# Replacements in an antibody Fv against a Labrys Hpt domain-containing protein

The target is an Hpt domain-containing protein from Labrys, possibly one domain of it: MACCTRRPAAIGCSRFFPIKEASITEDPIARLRLRFVDRARDQLDALRTLAKDLATSTREDHADLVRIAHSLSGASGTFGFPEVSRCAFELETALTTPDGADPAAIRRHLAVLITELEAALG

The starting Fv, numbered sequentially along each chain: VH: QVQLVQSGAEVKKPGASVKVSCKASGYTFTIYEIHWVRQAPGQGLEWMGYINPRLKVIKYNEKFKGKATMTSDTSASTAYMELSSLRSDDTAVYYCAREESDDGDGLAYWGQGTTVTVSS VL: DIVMTQSPSTLSASVGDRVTITCKASQSILDMLAWYQQKPGKAPKLLISDANKLQSGVPSRFSGSGSGTEFTLTISSLQPDDFATYFCQQYRHRPLTFGQGTKLEIK

This is the structural model for those sequences.
Amino acid sequence: MACCTRRPAAIGCSRFFPIKEASITEDPIARLRLRFVDRARDQLDALRTLAKDLATSTREDHADLVRIAHSLSGASGTFGFPEVSRCAFELETALTTPDGADPAAIRRHLAVLITELEAALG
Amino acid sequence: QVQLVQSGAEVKKPGASVKVSCKASGYTFTIYEIHWVRQAPGQGLEWMGYINPRLKVIKYNEKFKGKATMTSDTSASTAYMELSSLRSDDTAVYYCAREESDDGDGLAYWGQGTTVTVSS
Amino acid sequence: DIVMTQSPSTLSASVGDRVTITCKASQSILDMLAWYQQKPGKAPKLLISDANKLQSGVPSRFSGSGSGTEFTLTISSLQPDDFATYFCQQYRHRPLTFGQGTKLEIK
């Protein structure tokens, strides 16, 4: 099922806390997590732009969406954002279906991913 | 070998605009951010922002928002920075730079710089 | 904005000397710091990233250390080619900021 039904009363990503100001030398993946967060903020901005482009309904090439969804699906869980990873996976799956992408499903999955990213990075 | 080649020196009047180019070669242009750094005469280095050509995302140092406009042309492997409404204090050397290939975020590759002189 | 303060502003030393340049951040930048060398009329050259990661092709006499707010660049045995201005730069927070520079003069 889509990630929006995963936790009906969810409070966001409380299980995987954001990186704090604590020493990066004491957590060997903390630097990589900070870099992931910085990249994810840029990816969120790109996703917002792509969502606006989809609203005009003239877009047929989803290569940028697939690339971003694939990146987030593969990395977000490792850095403490499993809900982002799942939402990204579902968007990627919808975009790469063998029978062709359903525009309404793409818009829905993209909106959910954006919402989850905003909650996770906010 | 990674190379960034910038357009030549420019002399401009106050109020004019200038567009500096930065042509990249030796790597896949879209993989890495291109940063812009300025250096006023006799001064230190000042970060202006970056463009991510693949994501089409631009981040400005707030100080230069409205002054600088960063763009890129992926088919030409070229980044651009346009400076508008030039003033004498925009006189500087402007560098483009690419981040390093490794895990670090240092600026490993630099263009030769473009001198922009704004004088009445 | 994170202010990066270098000391000294100018350093005179002889070939063979061990020199140390200090960079202090106005708040913690963890280890997210780079060092650059700039010679007159040239673009900066990246020497060190992540506080202590020596870049390929940079002589081993250069080293970096520090974390948090205080960092050092050390040249273990100064060579004539090391005459330059040195900058530190933080990339923990936007905007990215540079130190004001240290001019190394060789006697």

Every structure and binding outcome here comes from computation, not experiment.

## Variant 1: VL Asp31 to Asn

In the starting Fv, our first working design, VL Asp31 in CDR-L1 forms a salt bridge with target Arg31. With Asn there, the binder is predicted to underperform the working design. No reliable pose emerges, but Asn is nearly the same shape as Asp, so the lost charge is the likely cause. Asp stays.

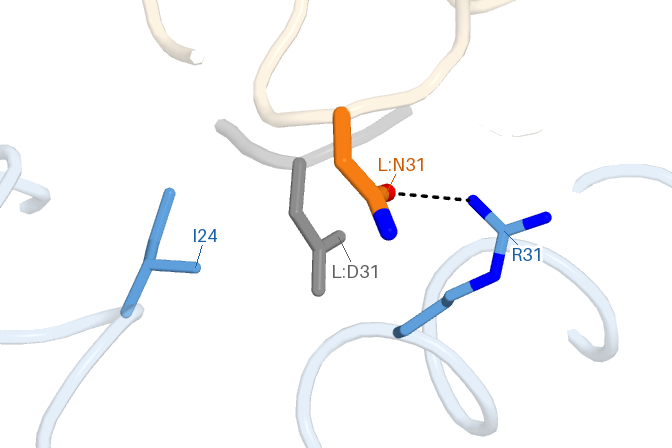
VL Asp31 to Asn near target Ile24 and Arg31, with the old side chain gray, the new one orange and target residues blue. Dashes in these pictures mark polar contacts in a single prediction; only those that persist from model to model count as bonds in the text.

## Variant 2: VH Leu55 to Tyr and VL Asp31 to Pro

VH Leu55 in CDR-H2 rests against target Asp42, Gln43, Ala46 and Ile68, while VL Asp31 pairs with target Arg31. When both replacements are introduced, predicted binding declines sharply, and neither is kept. The pose is uncertain. Tyr may be too bulky, and Pro removes a charge while constraining the backbone, but their effects cannot be separated.

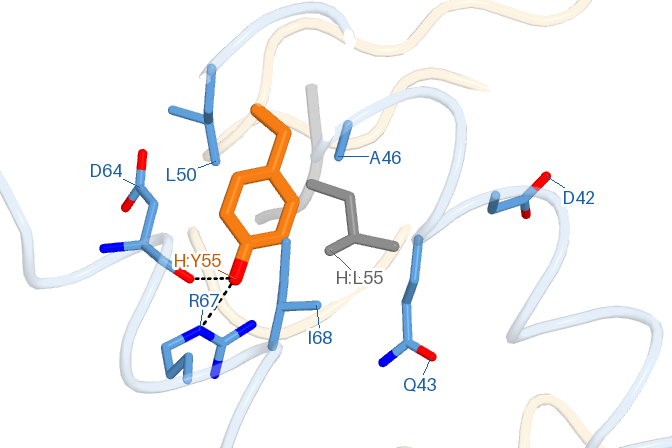
VH Leu55 to Tyr, with target Asp42, Gln43, Ala46, Arg67 and Ile68 among the residues drawn.

## Variant 3: VH Arg54 to Trp and VL Arg94 to Asp

VH Arg54 in CDR-H2 lies against the like-charged target Arg67, and VL Arg94 in CDR-L3 forms a salt bridge with target Asp42. Modelled binding by this variant trails far behind the working design, so both arginines stay. There is no dependable pose to inspect. Turning an attraction to target Asp42 into repulsion is a plausible cause, though the large Trp could also contribute.

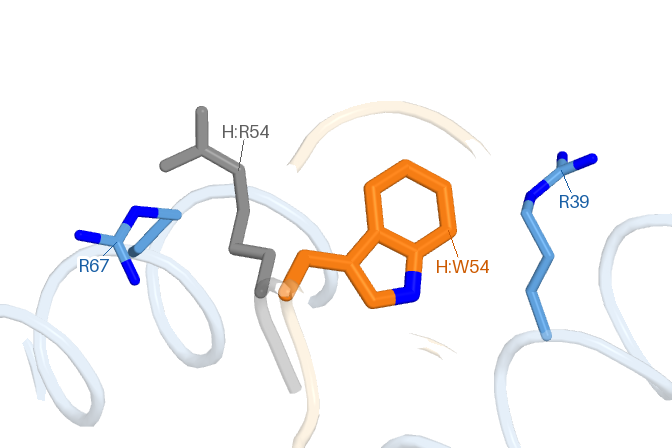
VH Arg54 to Trp, laid onto the earlier design's pose, near target Arg39 and Arg67.

## Variant 4: VL Asp50 to Asn

Consider Asn in place of VL Asp50, a CDR-L2 residue salt-bridged to target Arg35. This replacement improves predicted binding and joins the working design. Asn50 now lies against target Arg31. A small neutral side chain may suit a spot with other binder acids nearby, although the contacts alone do not explain why giving up the bridge helps.

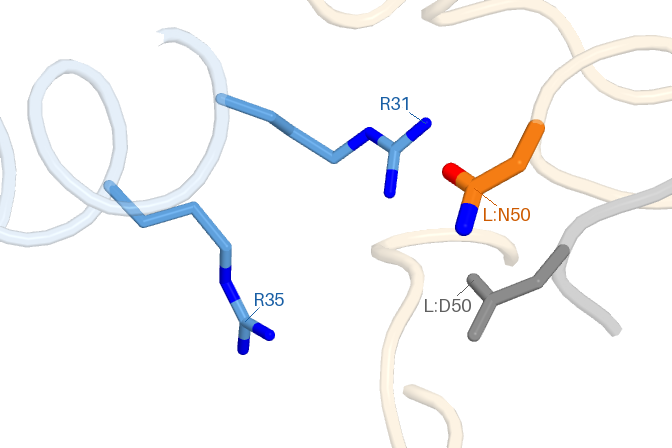
VL Asp50 to Asn beside target Arg31 and Arg35.

## Variant 5: VH Tyr50 to Ser and VH Asp103 to Trp

VH Tyr50 in CDR-H2 presses against target Asp42 and hydrogen-bonds to it. VH Asp103 in CDR-H3 currently pairs with target Arg31. The prediction flags a possible large affinity loss, and both replacements are dropped. The variant cannot be placed with confidence. Ser is probably too short to stand in for Tyr, and Trp trades a charge for bulk, so either could be responsible.

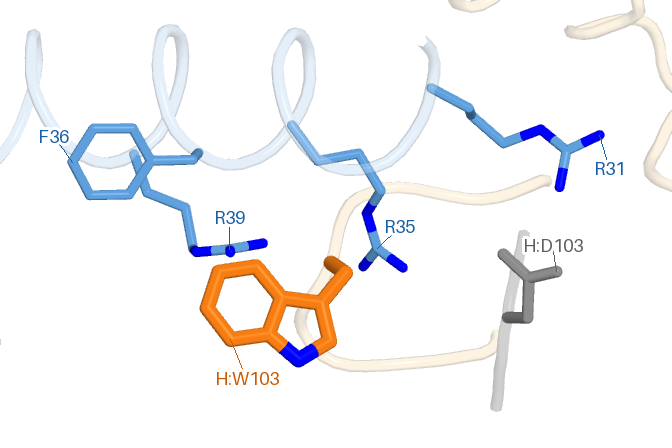
VH Asp103 to Trp, laid onto the earlier design's pose, with target Arg31, Arg35, Phe36 and Arg39.

## Variant 6: VH Ile31 to Gly

VH Ile31 in CDR-H1 has no consistent contact with the target. Of the working design and the Gly variant, the better predicted binder is the variant, so Gly is carried forward. It makes no consistent contact either. A change in loop conformation is conceivable, but the contacts offer no explanation.

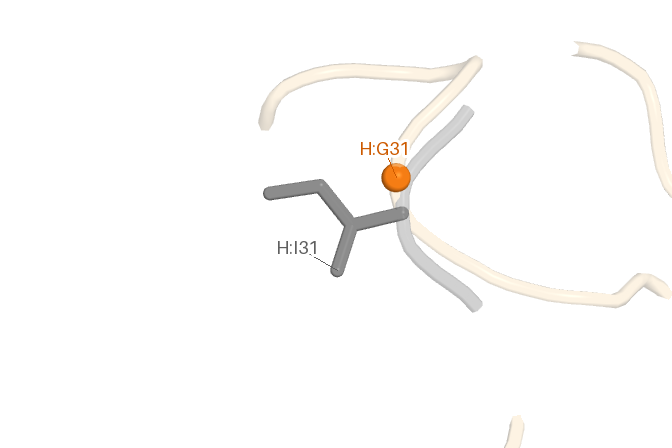
VH Ile31 to Gly, with no target residue close enough to draw.

## Variant 7: VH Glu33 to Asp

VH Glu33 in CDR-H1 sits near another acid, target Asp42. As long as Asp takes its place, the binder is expected to underperform the working design, so Glu stays. The shorter acid remains near Asp42, apparently leaving the repulsion unrelieved. VL Met32 gains contact with target Arg31 and VL Arg92 bridges to target Glu21, which leaves the decline without a clear cause.

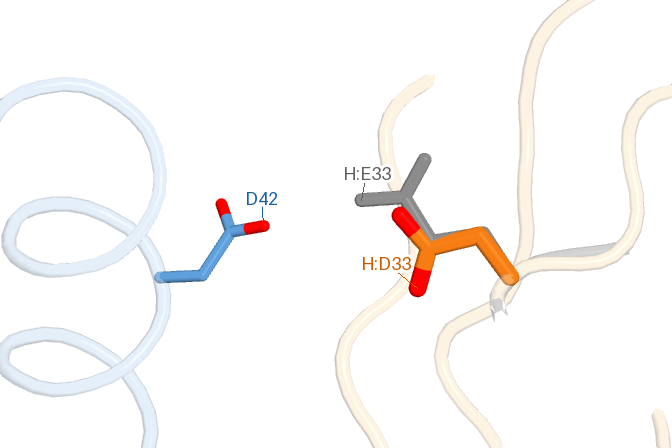
VH Glu33 to Asp near target Asp42.

## Variant 8: VL Asp31 to Asn in the updated design

VL Asp31 still pairs with target Arg31, now in a design carrying VL Asn50 and VH Gly31. When Asn is introduced here, computed binding declines, and Asp is retained.

The pose shifts: VL Asn31 touches target Thr25, VL Arg94 gains a bridge to target Asp38, and VL Asn50 leaves target Arg31. The new contacts apparently do not make up for those lost at Arg31.

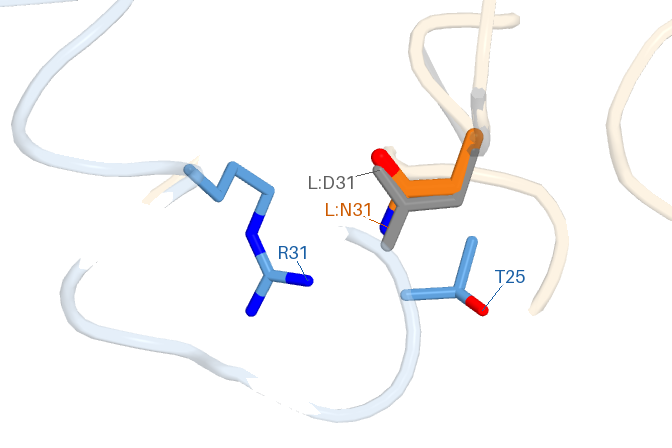
VL Asp31 to Asn with target Thr25 and Arg31.

## Variant 9: VL Asp31 to Tyr

This replacement puts an aromatic ring where VL Asp31 bridges to target Arg31. Predicted binding by the variant surpasses that of the working design, and Tyr is adopted.

Tyr31 lies against target Thr25 and Arg31. VL Met32 picks up target Leu34 and VL Arg94 bridges to target Asp38, while VL Asn50 loses its packing against Arg31. A broad ring can cover an arginine side chain, which may compensate for the missing charge in a way Asn cannot.

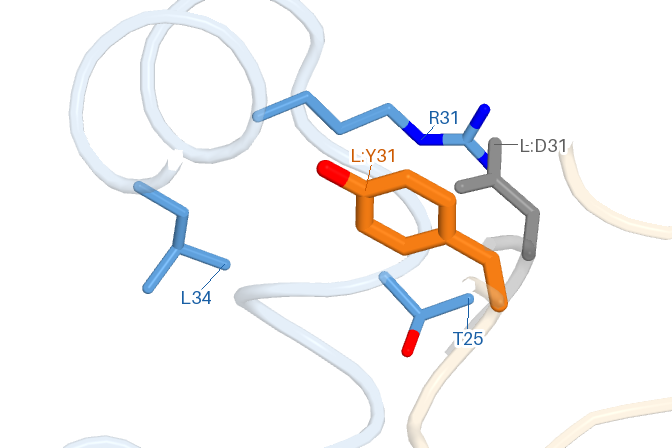
VL Asp31 to Tyr among target Thr25, Arg31 and Leu34.

## Variant 10: VL Tyr31 to Thr

Consider the small, branched Thr in place of VL Tyr31, which spans target Thr25 and Arg31. It greatly worsens predicted binding, so Tyr stays.

Thr only grazes Arg31. VL Ser28 and Leu30 lose contact with target Glu21, and VL Met32 loses target Leu34. Gains elsewhere, including bridges from VH Lys59 to target Asp42 and VH Asp103 to target Arg39, do not appear to compensate. Thr probably lacks both the charge and the reach to engage Arg31.

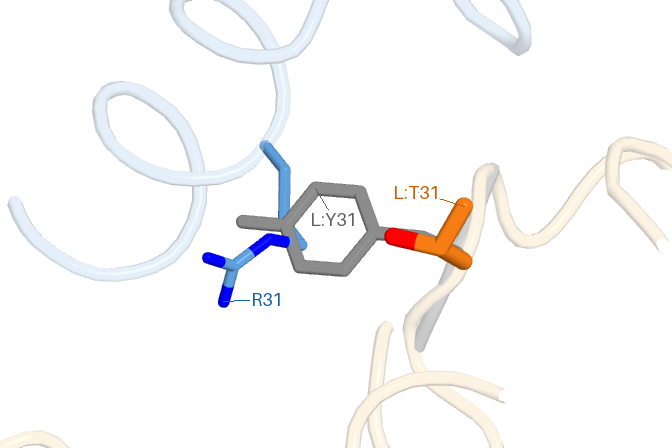
VL Tyr31 to Thr near target Arg31, with the old binder laid onto the new pose.

## Variant 11: VL Arg94 to Phe

VL Arg94 forms salt bridges with target Asp38 and Asp42, a helical turn apart. The computed flag on Phe is a possible large affinity loss, and Arg is kept. The Fv adopts a different pose, with Phe against target Thr25, Glu26, Asp27 and Pro28. This suggests that the positive charge helps position the Fv on the acidic patch, consistent with variant 3.

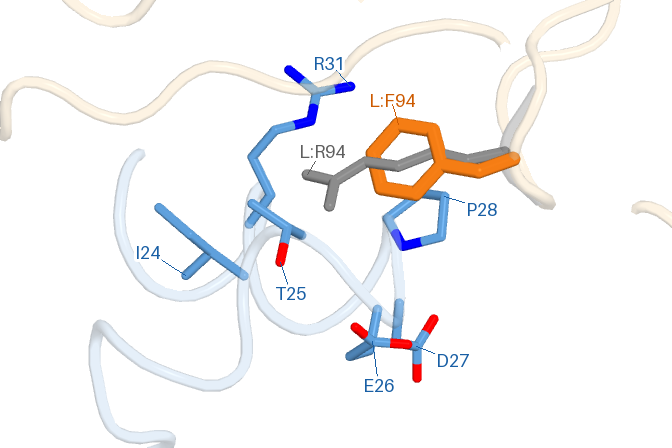
VL Arg94 to Phe near target Thr25, Glu26, Asp27 and Pro28, with the old binder laid onto the new pose.

## Variant 12: VL Asn50 to Tyr

VL Asn50 now makes only glancing contact with target Arg31. Between the working design and the Tyr variant, the working design is by far the better predicted binder, so Asn remains. No trustworthy pose is available, but there may be too little room for another ring, with VL Tyr31 already against the same arginine.

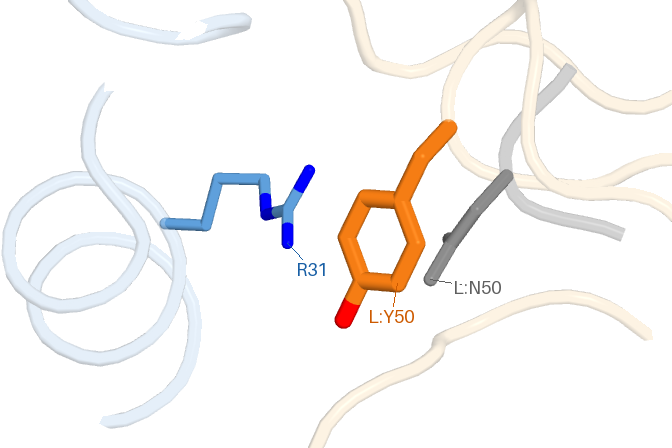
VL Asn50 to Tyr beside target Arg31.

## Variant 13: VH Asp103 to Glu

At this stage VH Asp103 just brushes target Arg35. With Glu included, the binder is expected to track the working design closely, and Asp stays. Glu103 makes a backbone hydrogen bond with Arg35. The charge is unchanged, and the loop seems to tolerate the extra length without benefiting from it.

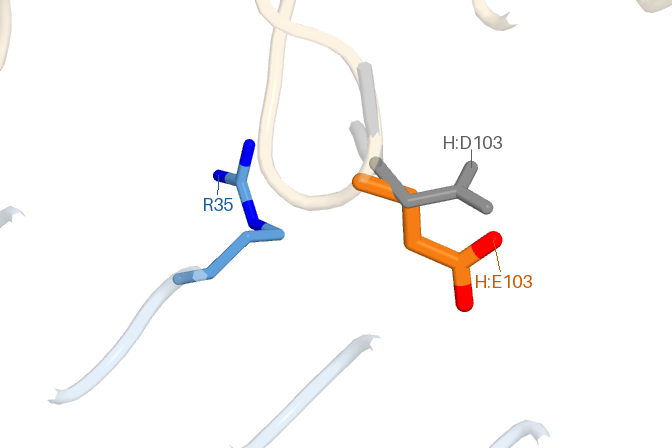
VH Asp103 to Glu beside target Arg35.

## Variant 14: VH Asn52 to Asp

VH Asn52 in CDR-H2 has no persistent target contact. When Asp is introduced, predicted binding improves, and the replacement is kept.

Asp52 has no persistent contact either, but its surroundings change. VH Glu33 is no longer close to target Asp42 and forms salt bridges with target Arg35 and Arg39, while VH Arg54 parts from target Arg67. The benefit is probably indirect, with like-charge encounters giving way to complementary pairs.

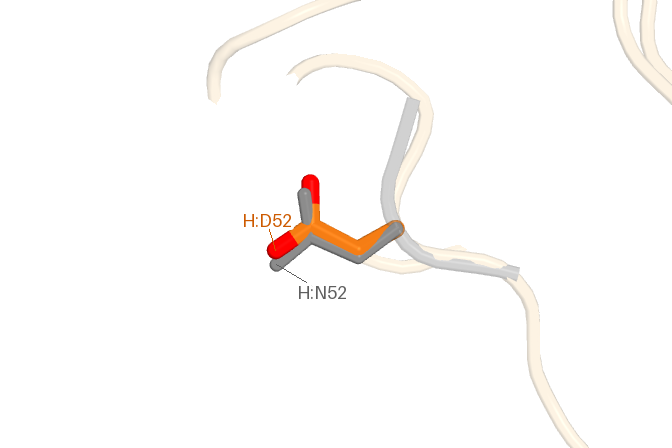
VH Asn52 to Asp, with the old binder laid onto the new pose and no target residue close enough to draw.

## Variant 15: VH Leu55 to Ile and VL Tyr31 to Asp

VH Leu55 now touches target Gln43, Arg67 and Ser71, with a backbone hydrogen bond to Arg67. VL Tyr31 rests on target Thr25 and Arg31. Modelled binding by this variant surpasses that of the working design, and both replacements are kept.

VH Ile55 retains packing against Gln43 and Arg67, and VL Asp31 touches Thr25 while restoring the bridge to Arg31. VL Met32 and Asn50 also close in on Arg31, though VH Glu99 loses a bridge to target Arg39. Fuller engagement of Arg31 may help, but Tyr outranks Asp in variant 9 and Ile is never tested alone, so neither replacement can take the credit.

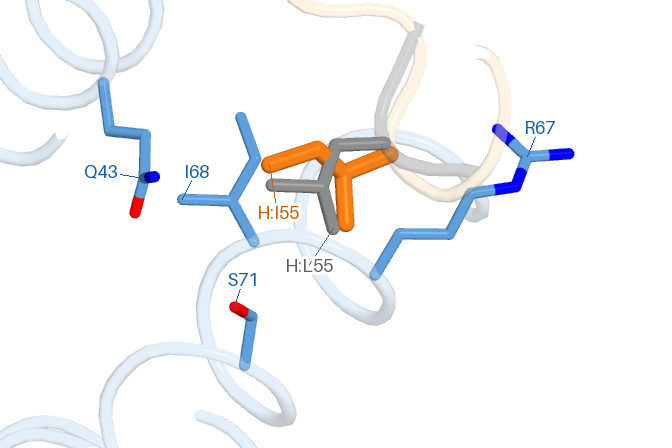
VH Leu55 to Ile among target Gln43, Arg67, Ile68 and Ser71.

## The final design and what this target wants

Variant 15 is the best overall and is predicted to bind far better than the start. It carries VH Ile31 to Gly, VH Asn52 to Asp, VH Leu55 to Ile and VL Asp50 to Asn, and its interface is modelled with confidence.

Its sequence: VH: QVQLVQSGAEVKKPGASVKVSCKASGYTFTGYEIHWVRQAPGQGLEWMGYIDPRIKVIKYNEKFKGKATMTSDTSASTAYMELSSLRSDDTAVYYCAREESDDGDGLAYWGQGTTVTVSS VL: DIVMTQSPSTLSASVGDRVTITCKASQSILDMLAWYQQKPGKAPKLLISNANKLQSGVPSRFSGSGSGTEFTLTISSLQPDDFATYFCQQYRHRPLTFGQGTKLEIK

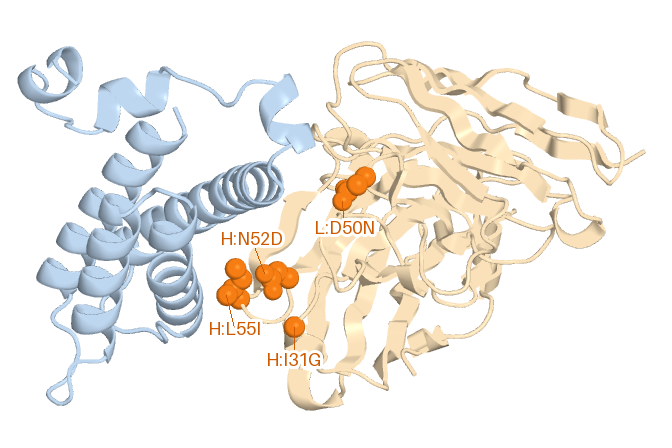
The final complex, with the target pale blue, the binder pale orange and side chains that differ from the start as orange spheres.

The predictions favor acids facing the target's helical ridge of Arg31, Arg35 and Arg39. VL Asp31 and VH Asp103 pair with Arg31, VH Glu99 with Arg35, and VH Glu33 and Asp105 with both Arg35 and Arg39. VL position 31 does best with Asp or the broad ring of Tyr. More acid is not always preferred, since VL position 50 favors neutral Asn over Asp.

Opposite target Asp38 and Asp42, the predictions favor positive charge, supplied by VL Arg92 and Arg94. VH Tyr50 adds a hydrogen bond to Asp42, and the aliphatic VH Ile55 and Val57 cover the patch around target Gln43, Arg67 and Ile68. VH Gly31 and Asp52 are favored without steady contacts of their own, so positions just outside the interface deserve attention too.

The predictions argue against Asn or Thr at VL position 31, Tyr at VL position 50, shortening VH Glu33 and removing the charge of VL Arg94. Large aromatics at VH positions 54, 55 and 103, Ser at VH position 50 and Pro at VL position 31 are also suspect, although each appears only alongside another replacement.